# Nanobody design against an ABM domain-containing protein

The target is an ABM domain-containing protein from Eubacteriales: MIIAITSFKTKPGQRSEFVELAQDCIKGTHAEKGNVMYEALLAPEDENTVFYIEQWENLETAVAHLQAPHYLAFSQKSVELRVGEPKVELFNAEKLTPEDFRKIFDNIPKTK

The starting nanobody, numbered sequentially rather than by an antibody scheme: QVQLVESGGGLVQAGGSLRLSCAASGSISGALLLGWYRQAPGKQRELVAAIIVGDYTLYADSVKGRFTLSRDNAKNTVYLQMNSLKPEDTAVYYCNVVLSLSYWGQGTQVTVSS

Modelled complex:
Amino acid sequence: MIIAITSFKTKPGQRSEFVELAQDCIKGTHAEKGNVMYEALLAPEDENTVFYIEQWENLETAVAHLQAPHYLAFSQKSVELRVGEPKVELFNAEKLTPEDFRKIFDNIPKTK
Amino acid sequence: QVQLVESGGGLVQAGGSLRLSCAASGSISGALLLGWYRQAPGKQRELVAAIIVGDYTLYADSVKGRFTLSRDNAKNTVYLQMNSLKPEDTAVYYCNVVLSLSYWGQGTQVTVSS
């Protein structure tokens, strides 16, 4: 699965309006094929930053998101509220299950 | 505003090669996506290859091992090297660059004859 951490810098005083503008994009994204999670997070100690935590089934679905009308509309409309382009980090990740955790634990080398 | 100009399409025999170029009118170094889509008659536009933020490269399964995507940031150009072409690769190929907006070229025709 794909985890994306996206950060936006907003102009001073614009973070609340930015998050308000994002609501239609968030709702539309939840309906996209392959979206598992898509949430905006506020940094309490950095009032000009909004993070998104995203989870996608695979890279193909995450890439398809970049062409979604709700994303493109948000990206365009938010230009006047933000500074620069978003910073995006992608991770190819595997969610651990209780069984996977047991396998990891059982494989820890036994010493003494 | 970014304008994209594709070149390098044409008619080629099966097994042949073509190199597509996409020249951008502005910087592409900050793009979330740089790549190529294609659309065959009667089909939907599909992703062929893309460089994603962080230098990940994604290829459609149908082109893996035959197509190579590359970029030259100094020339603001994206290239698609297409080898071992098949009639099934016949389509209009579109360059796509995603920044704050999604920019598309006008397309270049690739026709692969048997």
């Amino acid at each position: 699965m794909i985890i994306a951490i996206t950060s936006f810098k907003t102009k001073p005083g614009q973070r609340s309006e930015f998050v308000e503008l994002a609501q239609d994009c968030i709702k539309g994204t939840h309906a996209e094929k392959g979206n598992v999670m898509y949430e905006a997070l506020l940094a309490p100690e950095d009032e000009n930053t909004v993070f998104y935590i995203e989870q996608w089934e695979n890279l193909e679905t995450a890439v398809a998101h970049l062409q979604a009308p709700h994303y493109l509309a948000f990206s365009q409309k938010s230009v006047e509220l933000r500074v620069g382009e978003p910073k995006v980090e992608l991770f190819n990740a595997e969610k651990l299950t209780p069984e996977d955790f047991r396998k990891i634990f059982d494989n820890i080398p036994k010493t003494k | 505003q970014v304008q994209l100009v594709e070149s390098g399409g044409g008619l080629v025999q099966a097994g042949g090669s073509l190199r597509l170029s996409c020249a951008a009118s502005g910087s592409i170094s900050g793009a979330l996506l740089l790549g190529w889509y294609r659309q065959a008659p009667g089909k939907q536009r599909e992703l062929v290859a893309a460089i994603i933020v962080g230098d990940y490269t994604l290829y459609a399964d149908s082109v893996k091992g035959r197509f190579t995507l590359s970029r030259d940031n100094a020339k603001n150009t994206v290239y698609l090297q297409m080898n071992s072409l098949k009639p099934e690769d016949t389509a209009v190929y579109y360059c796509n660059v995603v920044l704050s907006l999604s920019y598309w070229g006008q397309g270049t025709q690739v026709t692969v004859s048997s």

All structures and binding outcomes here are computational estimates, and none has been measured.

## The CDR loops and the target's helices

Y56→F, S100→E and S102→H: a worse binder than the starting design, by prediction. Originally, Y56 in CDR2 lies against target L90 and hydrogen-bonds to its backbone. In CDR3, the S100 backbone bonds to target S75, while S102 bonds to target Q67 and touches L72. The mutant cannot be placed reliably, so the responsible mutation is unclear.

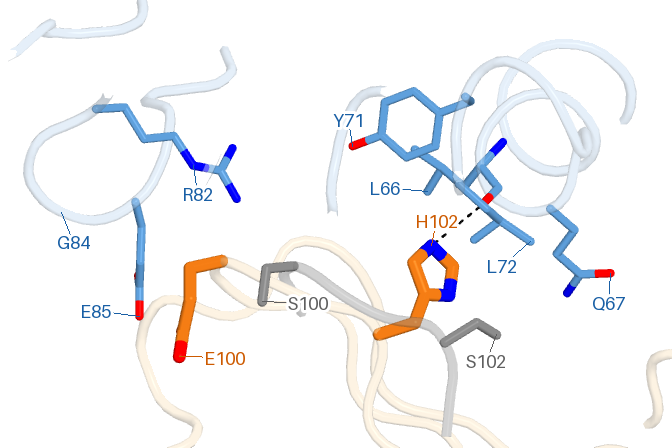
S100→E and S102→H near target Q67, L72 and E85, with old side chains gray, new ones orange and target residues blue. The close-ups each come from a single predicted structure, whose polar contacts are dashed; a bond that most other predictions lack is treated as absent in the text.

Next come L33→I, Y56→A and V98→I, and the verdict is strongly destabilizing for predicted binding. L33 in CDR1 rests on target L66, and V98 in CDR3 grazes target L66 and Q67. Alanine removes the ring at 56 and isoleucine reshapes the other two sites, but no dependable complex emerges to show which matters.

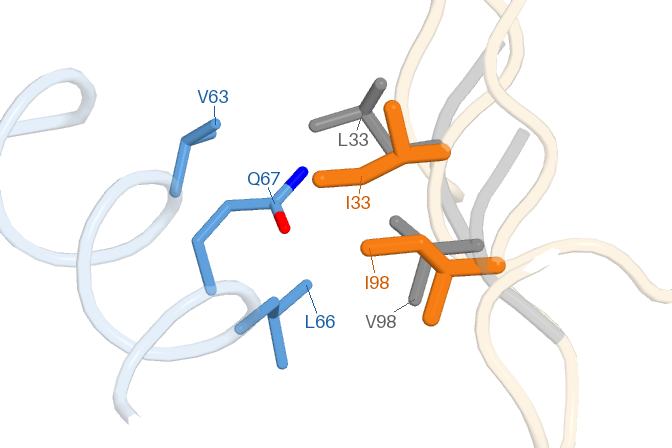
L33→I and V98→I beside target V63, L66 and Q67.

For binding the target, L58→A with L99→Q is expected to be on par with the running best, still the starting design. In CDR2, L58 touches target L59, E60 and V63, whereas alanine reaches only L59. Glutamine at 99, like leucine, skims target S75 and E85. Binder L32 also loses target L66, so these contacts appear to have some slack.

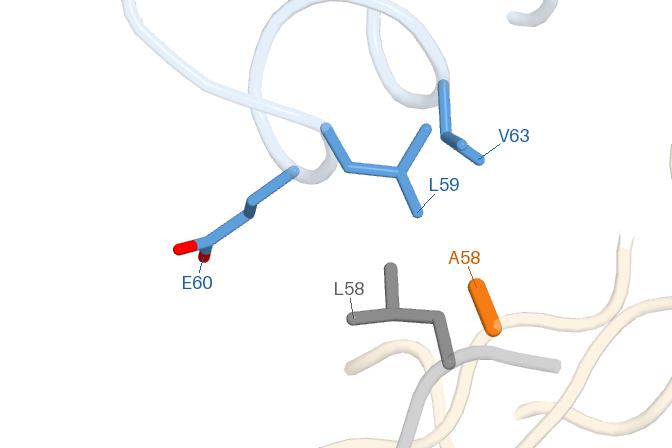
L58→A beside target L59, E60 and V63.

I52→E and Y56→Q render the binder less sticky in the model. I52 in CDR2 sits against target V63, a nonpolar neighbor that plausibly suits a charge poorly. The mutant's placement is uncertain, however, and Y56 changes too.

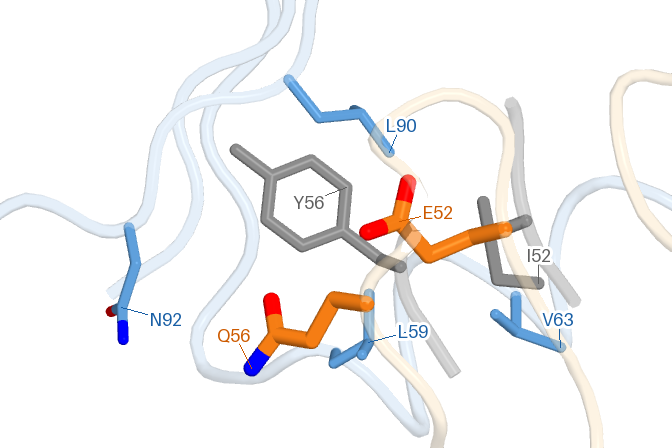
I52→E and Y56→Q near target L59, V63 and L90.

## The target's strand and the region around S75

The design with V53→S and L99→G is predicted to bind more strongly than the running best. V53 in CDR2 touches target V88 and L90, and serine keeps V88. Where L99 only brushed the target, G99 makes a backbone hydrogen bond to target S75. Glycine's flexibility may allow this approach, although its effect cannot be separated from the serine's. Binder L58 loses target E60. Both mutations carry forward in the new running best.

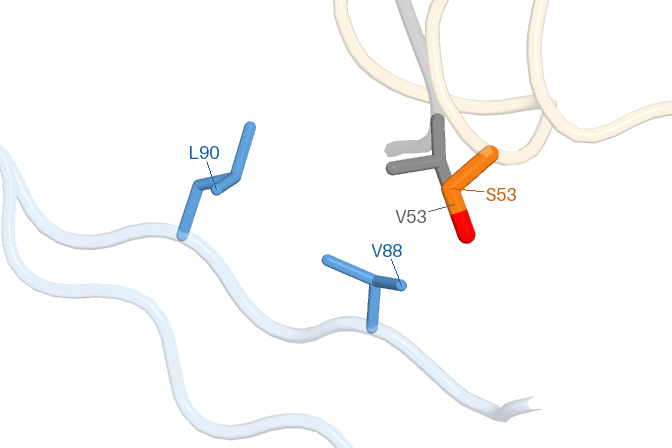
V53→S beside target V88 and L90.

L58→M and S100→N: essentially no change in predicted binding. Methionine adds target V63 to the contact with L59, while asparagine trades the backbone bond to target S75 for contact with V79. The gains and the loss may cancel, and the running best stands.

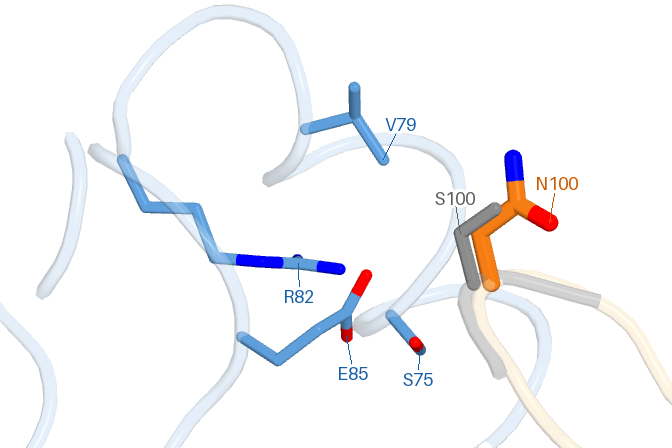
S100→N among target S75, V79, R82 and E85.

For S100→Q with S102→E, the computed verdict is strongly destabilizing. Q100 keeps the backbone bond to target S75, adds one to E85, and touches V79 and E85. Framework Y37 also gains target Q67. Yet E102, while still touching target L72, loses the hydrogen bond to Q67. That loss or the new charge may outweigh the added contacts.

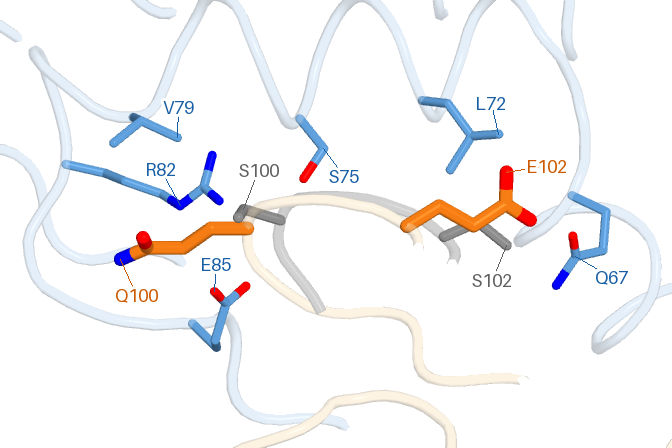
S100→Q and S102→E with target Q67, L72, S75, V79 and E85.

## Around target L66 and Q67

L33→W with N96→S presumably leaves the binder far inferior to the running best. Tryptophan is much bulkier than the leucine against target L66, and serine may be too short to replace the hydrogen bond from N96, at the base of CDR3, to target Q67. Both ideas are tentative because the complex is not reliably predicted.

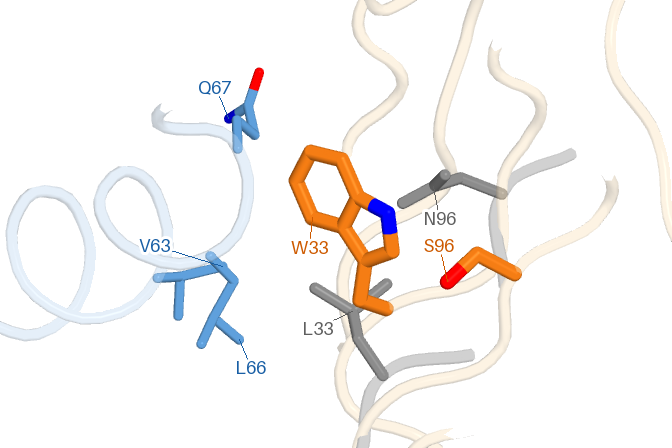
L33→W and N96→S near target V63, L66 and Q67.

L33→Y, S53→T and N96→A make the modelled binder much less sticky. A large ring again replaces the leucine at target L66, threonine adds a methyl group beside target V88, and alanine has no side-chain group to bond with target Q67. Once more, no trustworthy arrangement is found.

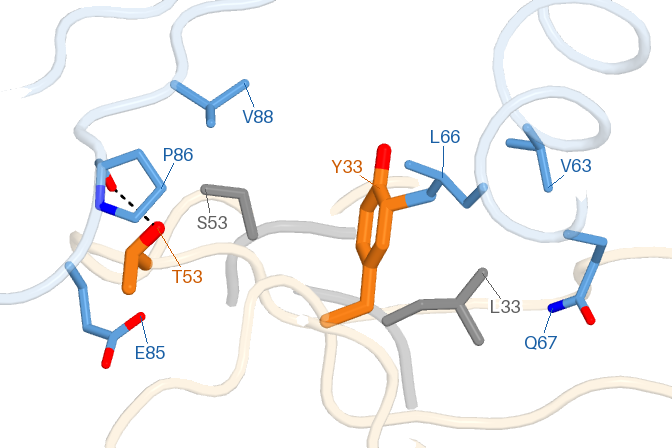
L33→Y and S53→T near target L66, Q67, P86 and V88.

With S100→G and S102→H, computed binding is stronger than for the running best. The backbone bond at 100 moves from target S75 to E85, perhaps helped by consecutive glycines. Histidine preserves both serine's bond to target Q67 and its contact with L72, and binder Y37 gains Q67. S102→H also appeared in the first design, so its companions or background evidently matter. Both mutations join the running best.

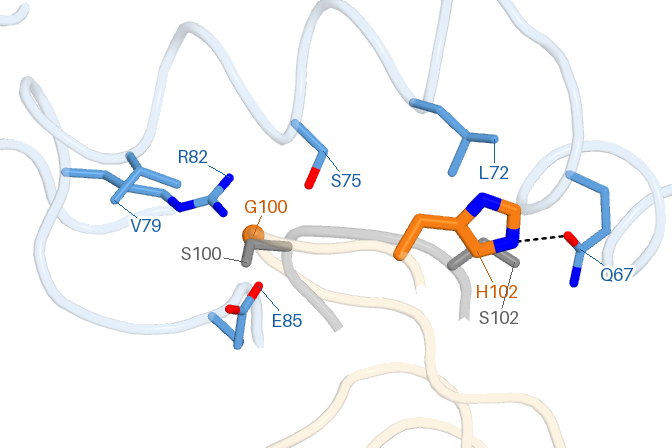
S100→G and S102→H with target Q67, L72, S75 and E85.

## The surface between helices and strand

L32→F and I52→Y: a worse predicted binder. L32 in CDR1 now nestles against target L66, Y71 and P86, and phenylalanine adds E85 and V88. Tyrosine at 52 exchanges target V63 for L66, V88 and L90, while binder L58 picks up V63. The wider contact does not explain the decline, though two new rings might crowd this surface.

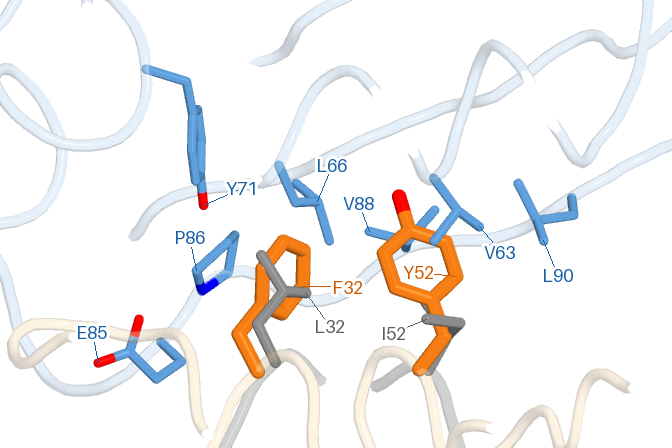
L32→F and I52→Y among target V63, L66, Y71, P86, V88 and L90.

The mutations L32→M and V98→N are judged strongly destabilizing for modelled binding. Methionine keeps target L66 and gains V88 but gives up Y71 and P86. N98 goes beyond valine's glancing contacts, bonding to the backbone of target L66 and touching L72. Elsewhere, binder S53 loses its contact and backbone bond with target V88, and the bond to target S75 passes from G99 to G100. The binder seems to shift at a cost that its new contacts do not repay.

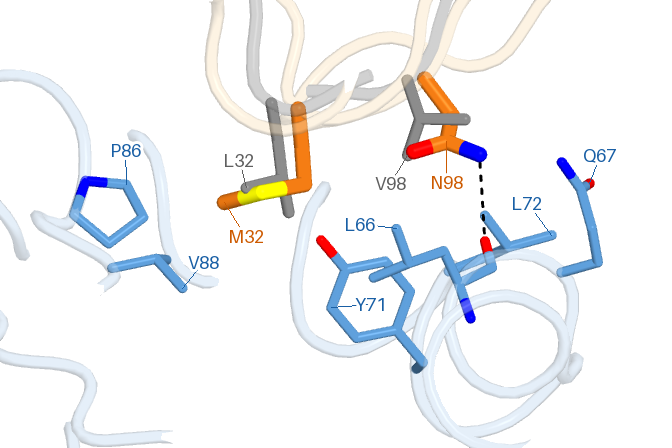
L32→M and V98→N with target L66, Y71, L72, P86 and V88.

G30→K with G99→A is expected to be far inferior to the running best. Lysine in CDR1, like glycine, only skims target E85, forming no evident salt bridge. A99 loses the backbone bond to target S75, which G100 takes up, and H102 gains contacts with target L66 and Q67. Leucine and glutamine at 99 also lacked that bond, suggesting that it needs glycine, though K30 may share the blame.

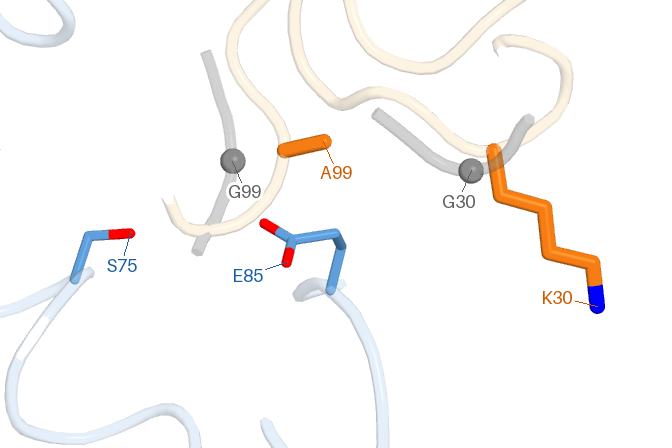
G30→K and G99→A near target S75 and E85.

## CDR2, the strand edge and neighboring loops

L32→I and Y56→D leave the binder far less sticky by prediction. Isoleucine keeps target L66 and P86 but swaps Y71 for V88. Y56 lay against target E89 and L90 and bonded to the L90 backbone, whereas aspartate just grazes V88. Its negative charge may be unwelcome near target E89.

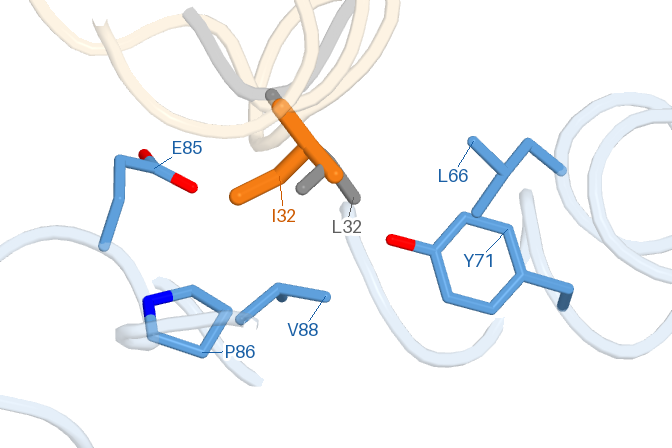
L32→I among target L66, Y71, P86 and V88.

The design carrying I52→M and L58→F is predicted to bind less strongly than the running best. Methionine leaves target V63 for L66 and L90, much as tyrosine did. Phenylalanine, like leucine, touches only target L59. Neither covers V63, which may contribute to the decline.

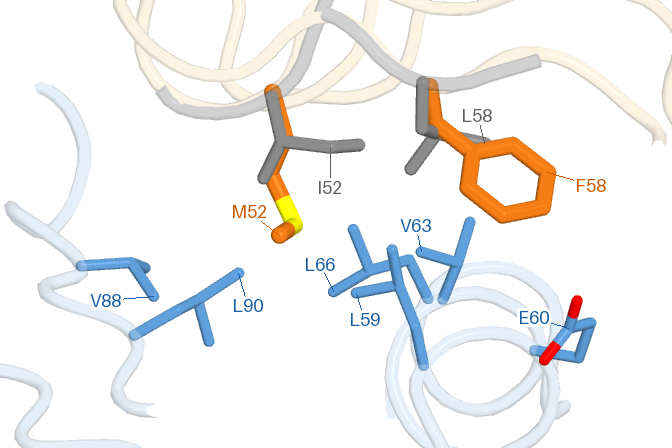
I52→M and L58→F near target L59, V63, L66 and L90.

Y56→N, L58→I and L101→F: a better binder in the prediction. Asparagine gives up tyrosine's contacts and bonds to the backbone of target V88. Its short, neutral amide may suit the strand edge better than charged aspartate or longer glutamine. I58 touches target V63 as well as L59, and F101 in CDR3 brushes target Q76 where leucine had no stable contact. Binder I52 gains target V88, and S53 gains target K87. No mutation can be credited alone, and all three enter the running best.

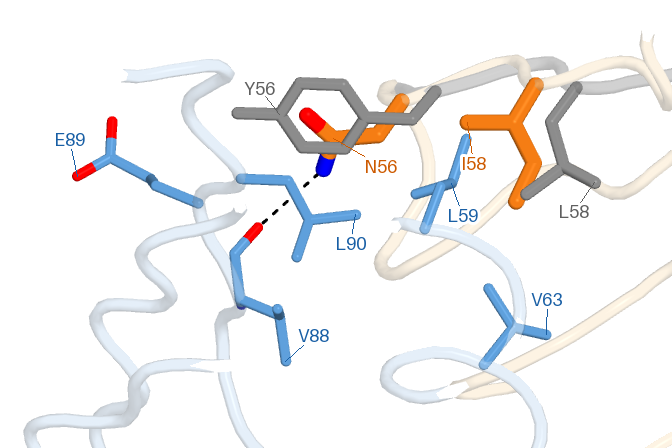
Y56→N and L58→I with target L59, V63, V88, E89 and L90.

For L32→E, L33→I and N96→R, the predicted verdict is strongly destabilizing. Glutamate puts a charge where leucine met target L66, Y71 and P86. Isoleucine alters the adjacent contact with L66, and long, charged arginine replaces the amide bonded to target Q67. These are plausible liabilities, but the mutant's position on the target is unresolved.

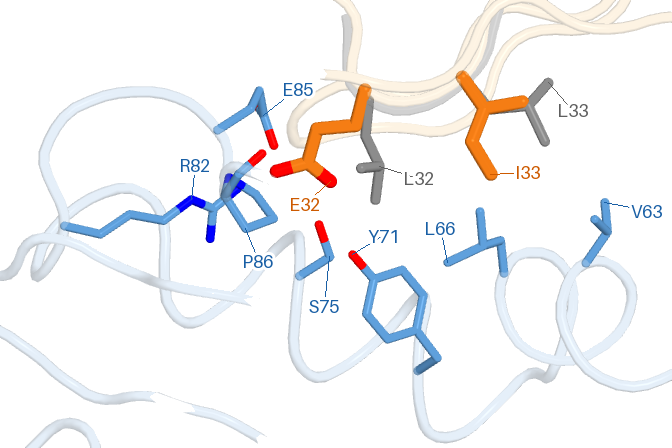
L32→E and L33→I, laid onto the earlier design's pose, near target L66, Y71 and P86.

## The whole interface

The best design overall carries V53→S, Y56→N, L58→I, L99→G, S100→G, L101→F and S102→H. Its interface is confidently modelled, and it is predicted to bind far better than the start.

Its sequence is: QVQLVESGGGLVQAGGSLRLSCAASGSISGALLLGWYRQAPGKQRELVAAIISGDNTIYADSVKGRFTLSRDNAKNTVYLQMNSLKPEDTAVYYCNVVGGFHYWGQGTQVTVSS

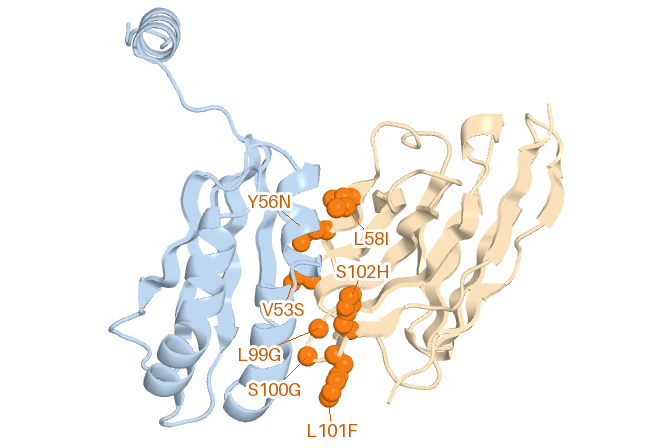
The final complex, with the target pale blue, the binder pale orange and side chains that differ from the start as orange spheres.

The predictions favor medium-sized aliphatic side chains on the target's nonpolar surface. Binder L32 covers target L66, Y71 and P86, L33 meets L66, and I52 meets V88. Binder I58 lies against target L59 and V63, with framework L47 also at V63. Position 58 looks comparatively tolerant.

Polar sites favor neutral hydrogen-bonding groups. Small S53 and N56 on the binder engage the backbone of target V88, while Y37, N96 and H102 bond to target Q67, with H102 also touching L72. Glycines at binder 99 and 100 bond through their backbones to target S75 and E85.

The predictions disfavor replacing binder L32, L33, I52 or N96, putting a side chain back at 99, and adding charges at this interface. Because every design combines mutations, these preferences are inferences from groups of changes. Extra contacts alone do not ensure better predicted binding.